The surface covered by this antibody Fv was formed by helices and adjoining loops of a SUI1 domain-containing protein from Oxymonadida. It combined a hydrophobic patch, a stretch of accessible backbone and a border of charged side chains. All structures and effects described here were predicted by computation, and none was tested in an experiment.

Target sequence: MSTNIPGITQVDPFKSEIEETAAGADGLIHLRVQNRVGKKKVTTITGFNDMVNFDAVLKRLQKDFNCGGSIVDDKEFGRVLRVNGDFRDQLKKFLVDNGMVHENQIKIHVG

Starting Fv: VH: DVQLQESGPGLVKPSQSLSLTCTVTGYSITDYGLWNWIRQFPGNELEWMGYINQFDMTSYNPSLKSRISITRDTSKNQFFLQLNPVTTEDTATYYCARADTKNYLLDYWGQGTLVTVSA VL: DIKMTQSPSLMSASPGEKVTMTCSASSSVNKLYWYQQKPRSSPKPWIYLTSNLASGVPARFSGSGSGTSYSLTISSMEAEDAATYYCQQYSGLYYTFGAGTKLEIK

Structure prediction before any mutation:
């Protein structure tokens, strides 16, 4: 994305040509499920931009989904939010309902 | 019974900053909701300005993106509009409103506050 | 950016008449809303998600449409229905309003 905005100096912190969402530079949030020991599943969310308040999001998800979870830093995926269980569809709805991303910015990966 | 009430100066000079407060009672702004600012010009046109959610994420009307800031103070259950700089074209009645996150309806509106921008 | 066009901008109806007003979008939308506003009052939610009546809205009101074309219908005009009606869409994190249809009683 170009940072050249007509009539704006490069030091104006309020100017942007791109739409700001929770998605980071590649514009996509990825929802994946990983199988764990004992048929347990973990859903991961990757692709958040740096400005997302991960702790607040996780706290709300744990309350509303009655699940455990964590935030980890991954060398490949950066900051990863994890919730215990398969919540891919519910997480998509949660992110869209809270006005965080466009529906077309979410990719649900099949197992 | 959710209630929203706008407050702030009714007169602002061009090139200065417009700052408004929305005070919410009967519902926590840290719970589900999109907390919106909407304005109505003297010709009755409505313009959505932006919202803030429970996670402090914002969405702004692209036409205002360079001038607008929406923030909140959860300890006072308030959210704020700042528009800087303003011109006489920003003269309008300013509303705050909640959107329901289930259906996105703007279901509760404040009574509105008139802001006049003039020298 | 999606533009919403309402037609007509002004109309009148006698008590008992059927009233239909329209709302057109510059591209397809799927979340369409209507608000009623009377003088010196804030807009009130009226119809949500195309066809659902908001709380307290009389049954003589209905909404319909899809894609780029939507309408609000009053089956039998009453004096209290005189107001301005705004359509509005929500998509992709933002809201867009139409310019309104002012409905007067004859």
């Amino acid at each position: 994305m170009s940072t050249n905005i007509p009539g704006i100096t490069q030091v104006d912190p309020f100017k942007s040509e791109i739409e700001e969402t929770a998605a980071g530079a590649d514009g996509l949030i990825h929802l994946r499920v990983q199988n764990r020991v004992g048929k347990k599943k973990v859903t991961t969310i990757t692709g958040f931009n740096d400005m997302v308040n991960f702790d607040a999001v996780l706290k709300r998800l744990q309350k509303d989904f009655n699940c455990g979870g964590s935030i980890v830093d991954d060398k490949e995926f950066g900051r990863v939010l994890r919730v215990n269980g398969d919540f891919r569809d519910q997480l998509k709805k949660f992110l869209v309902d809270n006005g965080m991303v466009h529906e077309n910015q979410i990719k649900i990966h099949v197992g | 019974d959710v209630q929203l009430q706008e407050s702030g100066p009714g007169l602002v000079k061009p090139s200065q900053s417009l700052s408004l407060t929305c005070t919410v009672t009967g519902y926590s702004i840290t719970d589900y909701g999109l907390w919106n600012w909407i304005r109505q010009f003297p010709g009755n046109e409505l313009e959505w300005m932006g919202y803030i959610n429970q996670f402090d994420m914002t969405s702004y009307n692209p036409s205002l993106k360079s001038r607008i800031s929406i923030t909140r103070d959860t300890s006072k259950n308030q959210f704020f509009l700042q528009l800087n700089p303003v011109t006489t074209e920003d003269t309008a009645t300013y509303y705050c409103a909640r959107a329901d996150t289930k259906n996105y309806l703007l279901d509760y509106w404040g009574q509105g506050t008139l802001v006049t921008v003039s020298a | 950016d999606i533009k919403m066009t309402q037609s007509p901008s002004l109309m009148s109806a006698s008590p008992g008449e059927k009233v239909t007003m329209t709302c057109s979008a510059s591209s397809s939308v799927n979340k369409l809303y209507w608000y009623q506003q009377k003088p010196r009052s804030s807009p009130k939610p009226w119809i949500y998600l195309t066809s659902n009546l908001a709380s307290g809205v009389p049954a003589r009101f209905s909404g319909s449409g899809s894609g780029t074309s939507y309408s609000l219908t009053i089956s039998s005009m009453e004096a209290e229905d005189a107001a301005t009606y705004y359509c509005q869409q929500y998509s992709g994190l933002y809201y867009t309003f139409g310019a309104g249809t002012k409905l007067e009683i004859k």

Binder residues carry the prefix HC (heavy chain) or LC (light chain), and those without a prefix belong to the target. Numbering is sequential along each chain.

At the start, HC F55 lay against A56, V57, R60, F94, N98 and M100. HC D31 formed a salt bridge with R60, while HC Y32 rested on that arginine and hydrogen-bonded to D64. HC N53 and HC Y51 bonded to the backbone of N98 and G99, respectively, and LC L93 covered T21 and the segment from G99 to H102.

Design 1 introduced LC L93N and was a much poorer predicted binder than the start. With the leucine gone, the Fv could not be placed reliably on the target. Asparagine is similar in size but polar, which suggests that the site needed a nonpolar side chain.

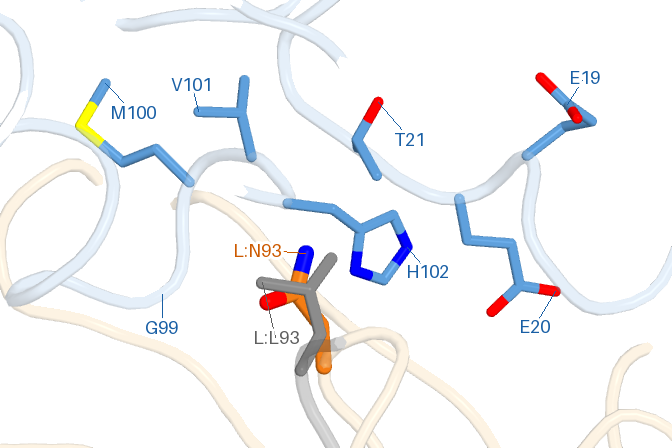
LC L93N near T21 and G99 to H102, with the old side chain in gray, the new one in orange and target residues in blue. Only one of the repeated predictions is pictured each time, with dashes for its possible hydrogen bonds; only those that persist from model to model count as bonds in the text.

Design 2 returned to the start and combined HC T30D, HC Y104K and LC L32I, which together were predicted to be beneficial. HC K104 bonded to the backbone of D97, replacing the tyrosine's packing and hydrogen bond with that residue. HC D30 gave up a backbone hydrogen bond to R60, and LC 32 had no stable target contact before or after. Elsewhere, HC Q54 lost its bond to R60, and LC L93 its contact with M100. A lysine near acidic D97 and an aspartate near basic R60 may have improved the charge match, but no single change could be credited. All three were carried forward.

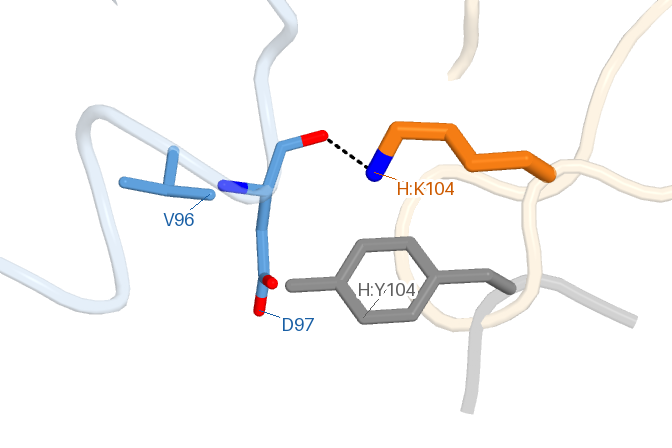
HC Y104K beside V96 and D97.

Adding HC F55H and HC T101I to the best design so far, in design 3, was predicted to be strongly deleterious. No dependable model of the complex emerged. HC T101 had only grazed D97 and N98, whereas HC F55 had occupied the hydrophobic patch, making the more polar histidine ring the likelier cause.

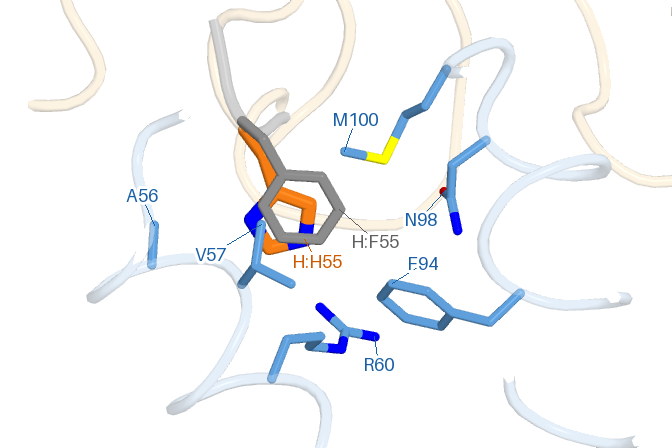
HC F55H laid onto the earlier design's pose, among A56, V57, R60, F94, N98 and M100.

Design 4, with HC Y51L and HC F55N, was a much poorer predicted binder than design 2. Its position on the target was uncertain. Leucine lacked the hydroxyl that had bonded to G99, and asparagine offered a small polar amide to a largely nonpolar patch. Either loss could have contributed.

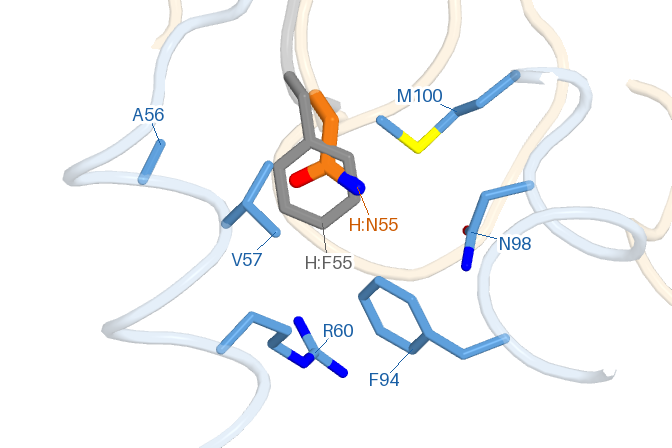
HC F55N superimposed on the earlier design's pose, with A56, V57, R60, F94, N98 and M100.

In design 5, HC Y32T and HC Y51T were predicted to be deleterious. HC T32 hydrogen-bonded to R60 but did not reproduce the tyrosine's bond to D64 or its packing against R60, D64, F94 and N98. HC T51 lost contact with G99, and the Fv shifted. Threonine retains a hydroxyl, but apparently lacked the reach and surface of tyrosine at one or both sites.

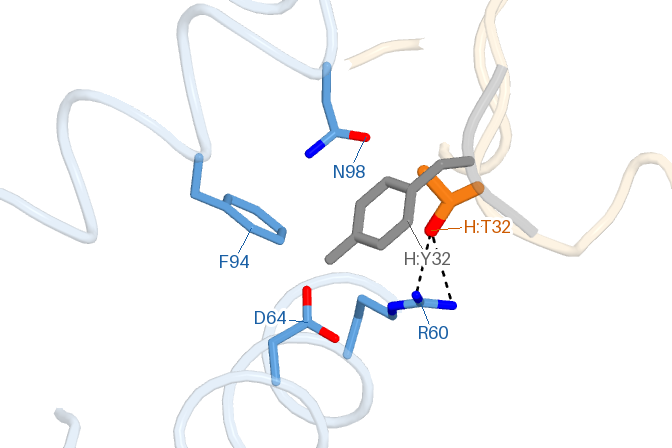
HC Y32T with R60, D64, F94 and N98.

The single change HC L34V made design 6 a much poorer predicted binder. Leucine had brushed N98 and G99, and valine made similarly light contact with D97 and N98. Although HC K104 gained a bond to the backbone of V96, HC Y32 lost its packing against F94 and N98. The leucine may therefore have supported the shape of its loop in a way that the shorter, beta-branched valine could not.

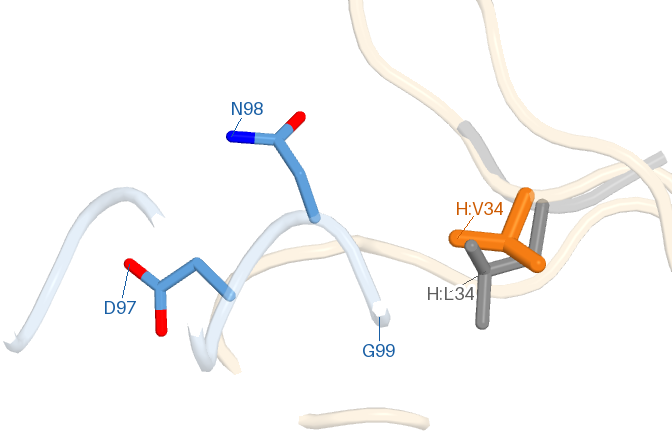
HC L34V near D97, N98 and G99.

Design 7 paired the reversion HC D30T with HC T101I, a combination predicted to be neutral. The hydrogen bonds to R60 from the HC 30 backbone and from HC Q54 returned, and HC I101 settled against D97. These added contacts brought no net advantage, so design 2 remained the best design so far.

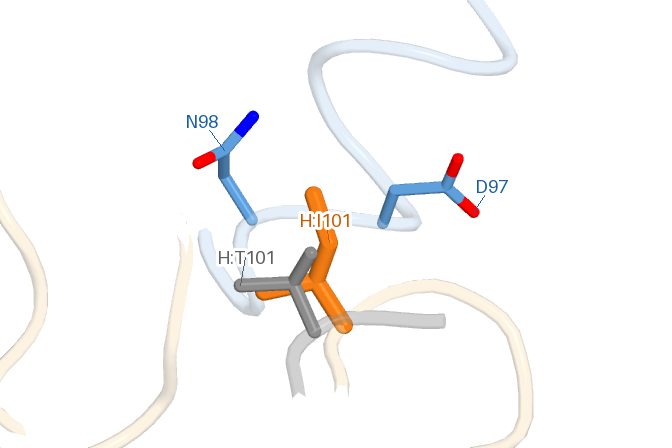
HC T101I beside D97 and N98.

HC D31W, HC F55L and LC L93Y, combined in design 8, were predicted to be strongly deleterious. The complex could not be modelled with confidence. The changes removed the charge that had paired with R60, took the aromatic ring from the hydrophobic patch and put a bulkier residue where leucine had met the G99 loop. Their effects could not be separated.

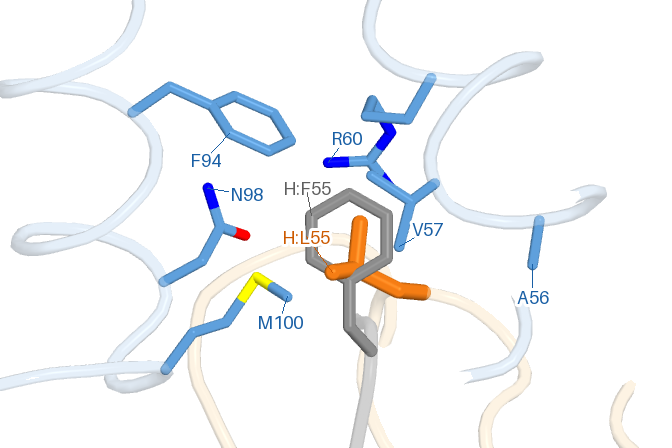
HC F55L with A56, V57, R60, F94, N98 and M100.

Design 9 carried LC Y90F, which was predicted to be neutral and was not kept. The tyrosine had made only glancing contact with G99, and phenylalanine made no persistent target contact. The hydroxyl thus appeared dispensable.

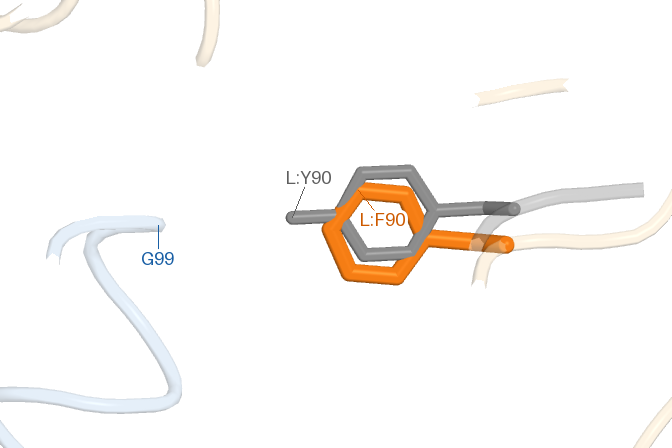
LC Y90F near G99.

HC Y51L alone gave a poorer predicted binder in design 10. Both the packing against G99 and the hydrogen bond to its backbone disappeared. The Fv moved, bringing HC L34 against N98, HC Q54 into a hydrogen bond with R60 and HC K104 into a salt bridge with D97. These gains did not compensate, suggesting that the tyrosine was a specific anchor to the target backbone.

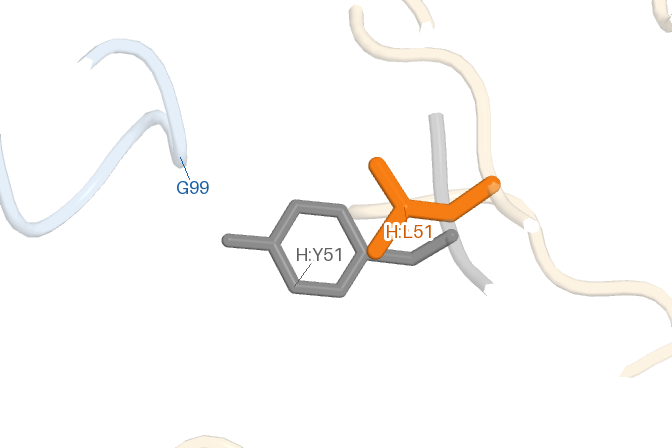
HC Y51L beside G99.

In design 11, HC Y60E was predicted to be neutral. A tyrosine that had skimmed E20 became a negative charge close to that glutamate. The Fv shifted, and HC Q54 regained its bond to R60. Any repulsion was presumably weak or offset, and the change was not retained.

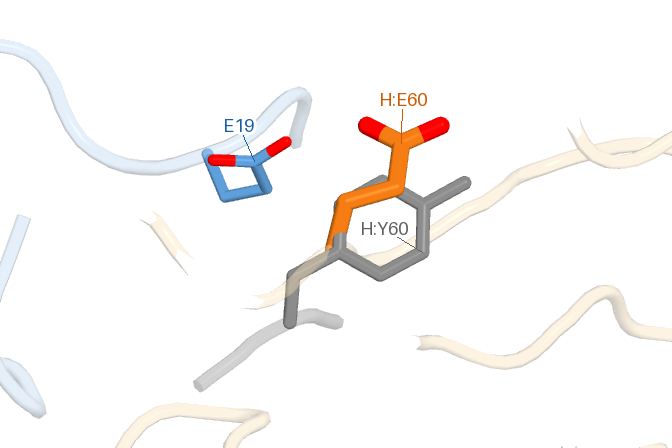
HC Y60E with E19.

Design 12 combined HC D30Q, LC G92Y and LC L93I and was a poorer predicted binder. In an altered pose, HC Q30 made a backbone hydrogen bond to R60, HC L34 met N98, and LC Y92 reached P13, F14 and H102. LC I93, however, kept G99 while losing T21, V101 and H102. Isoleucine's different branching may have fitted less well, although the other changes could also have been responsible.

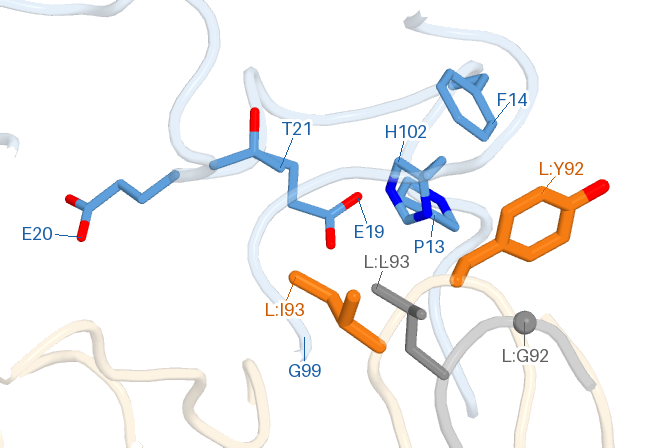
LC L93I and LC G92Y with P13, F14, T21, G99 and H102.

With HC F55W, HC T101S and LC L93I, design 13 was a much poorer predicted binder. No reliable placement was found. Tryptophan may have been too large for the site that held phenylalanine, and isoleucine may have disturbed packing along the G99 loop. The serine replaced a residue with only marginal contacts and seemed a less likely cause.

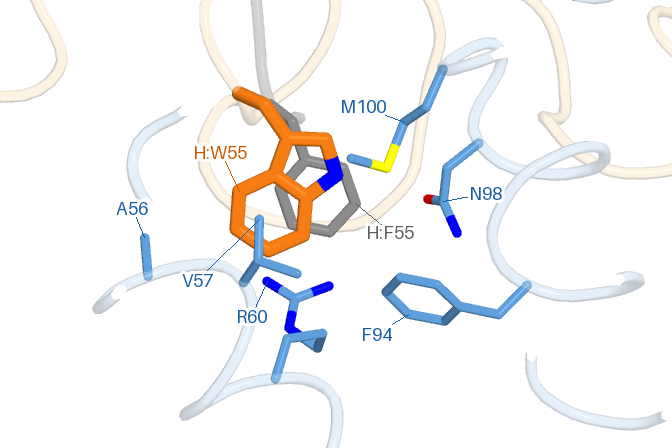
HC F55W among A56, V57, R60, F94, N98 and M100.

LC G92D, in design 14, was predicted to be neutral. Whereas glycine had scarcely met H102 in design 2, aspartate lay against it and formed a hydrogen bond. The cost of stripping water from a carboxylate may have cancelled that gain, and glycine was retained.

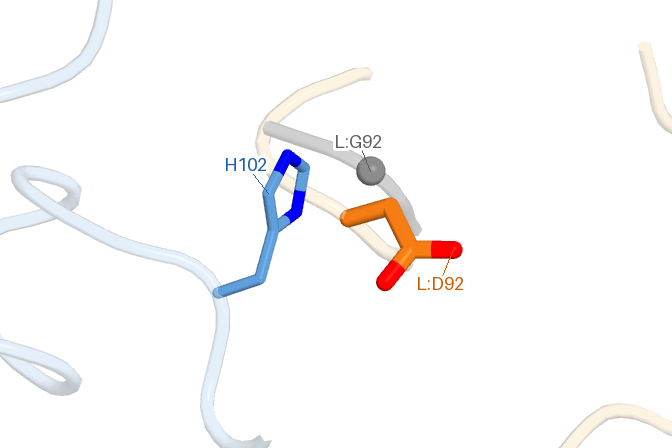
LC G92D beside H102.

Design 15 introduced HC D31E and HC M57V and was a better predicted binder than design 2. The longer glutamate preserved the salt bridge with R60, and valine covered T21, A22, V52 and M100, as methionine had. HC F55 gained a backbone-to-backbone hydrogen bond with the target's N53, while HC Y32 lost packing against D64 and F94. A compact, less flexible valine may have allowed a closer approach, but neither change was tried alone. Both were kept, making this the best design so far.

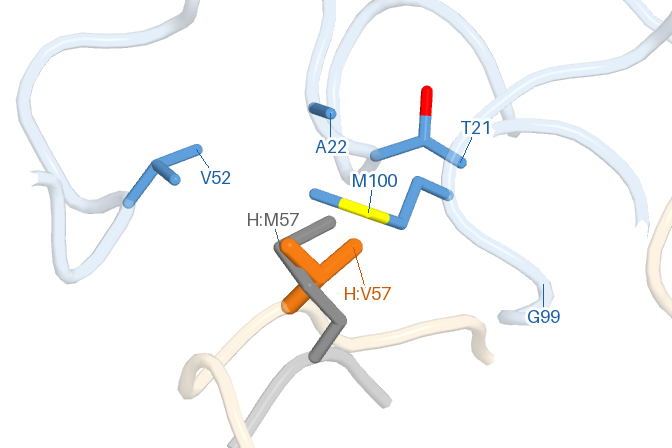
HC M57V with T21, A22, V52, G99 and M100.

Relative to design 15, HC Y51K, HC N53Q and HC Y60K in design 16 were predicted to be strongly deleterious. The Fv no longer adopted a well-defined pose. The replaced residues had bonded to the backbone of G99, bonded to that of N98 and leaned on E20, respectively. Disturbing both backbone anchors was a plausible cause, since such bonds depend closely on side-chain length and direction.

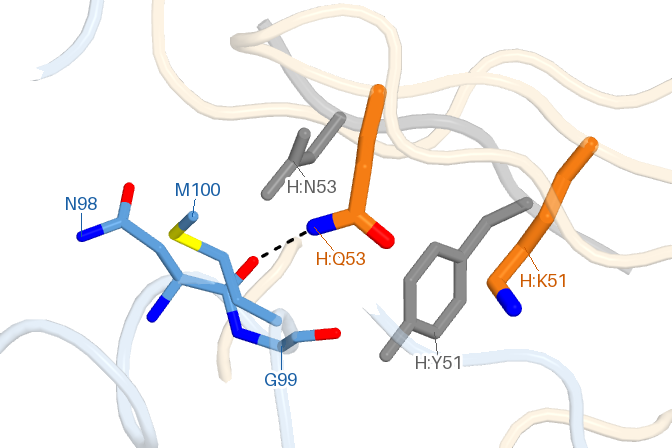
HC N53Q and HC Y51K near N98, G99 and M100.

Design 17 added HC Q54P to design 15, and the change was predicted to be beneficial. Proline surrendered glutamine's hydrogen bond to N98 and made only faint contact with A56 and R60. HC L34 gained packing against N98, while LC L93 lost it against H102. These contacts did not readily explain the improvement; proline may have stiffened the loop between HC N53 and HC F55. The change was kept.

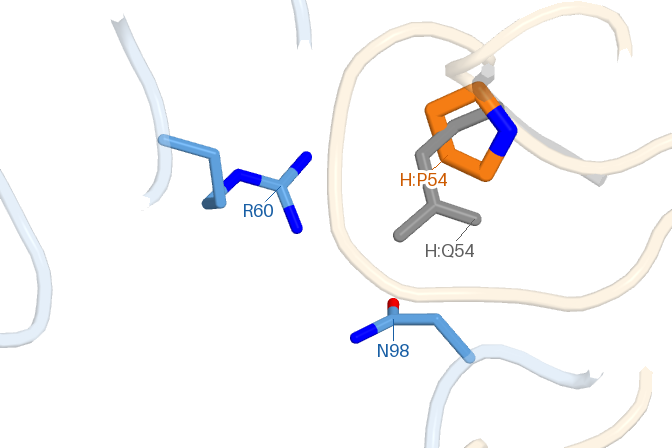
HC Q54P near R60 and N98.

Design 17 was the best overall and a much better predicted binder than the start, with a confidently modelled interface. It carried HC T30D, HC D31E, HC Q54P, HC M57V, HC Y104K and LC L32I. In its complex, HC E31 paired with K63 rather than R60, the HC D30 backbone bonded to R60, HC D56 bonded to the target's N53, and HC K65 formed a salt bridge with E19.

Final Fv: VH: DVQLQESGPGLVKPSQSLSLTCTVTGYSIDEYGLWNWIRQFPGNELEWMGYINPFDVTSYNPSLKSRISITRDTSKNQFFLQLNPVTTEDTATYYCARADTKNKLLDYWGQGTLVTVSA VL: DIKMTQSPSLMSASPGEKVTMTCSASSSVNKIYWYQQKPRSSPKPWIYLTSNLASGVPARFSGSGSGTSYSLTISSMEAEDAATYYCQQYSGLYYTFGAGTKLEIK

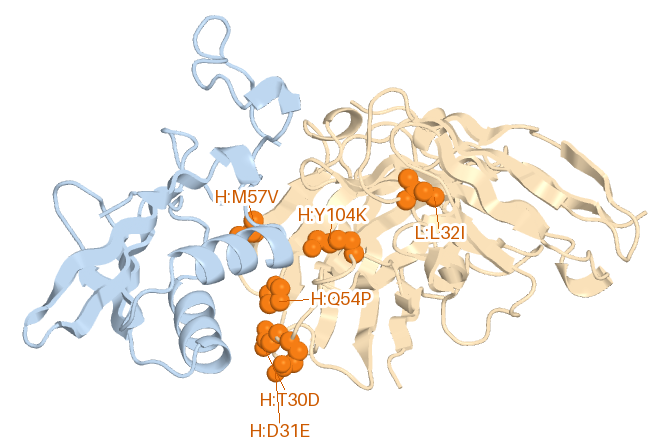
The final complex, with the target in pale blue, the binder in pale orange and side chains that differ from the start as orange spheres.

Against this target, the predictions favored closely fitted nonpolar side chains together with hydrogen bonds to the target backbone. The interface rested on phenylalanine at HC 55 for the hydrophobic patch, tyrosine at HC 51 and asparagine at HC 53 for the backbone of G99 and N98, tyrosine at HC 32 for R60 and D64, and leucines at HC 34 and LC 93. Proline was favored at HC 54. Acidic residues at HC 30 and HC 31, valine at HC 57 and lysine at HC 104 were supported only as parts of combinations.

The predictions argued against shortening HC L34, making LC L93 polar or replacing HC Y51, and every design that altered HC F55 fared much worse, though always alongside other changes. HC 60, LC 90 and LC 92 each tolerated a substitution without benefit. Extra contacts at the edge counted for less than preserving the shape and chemistry of the central side chains.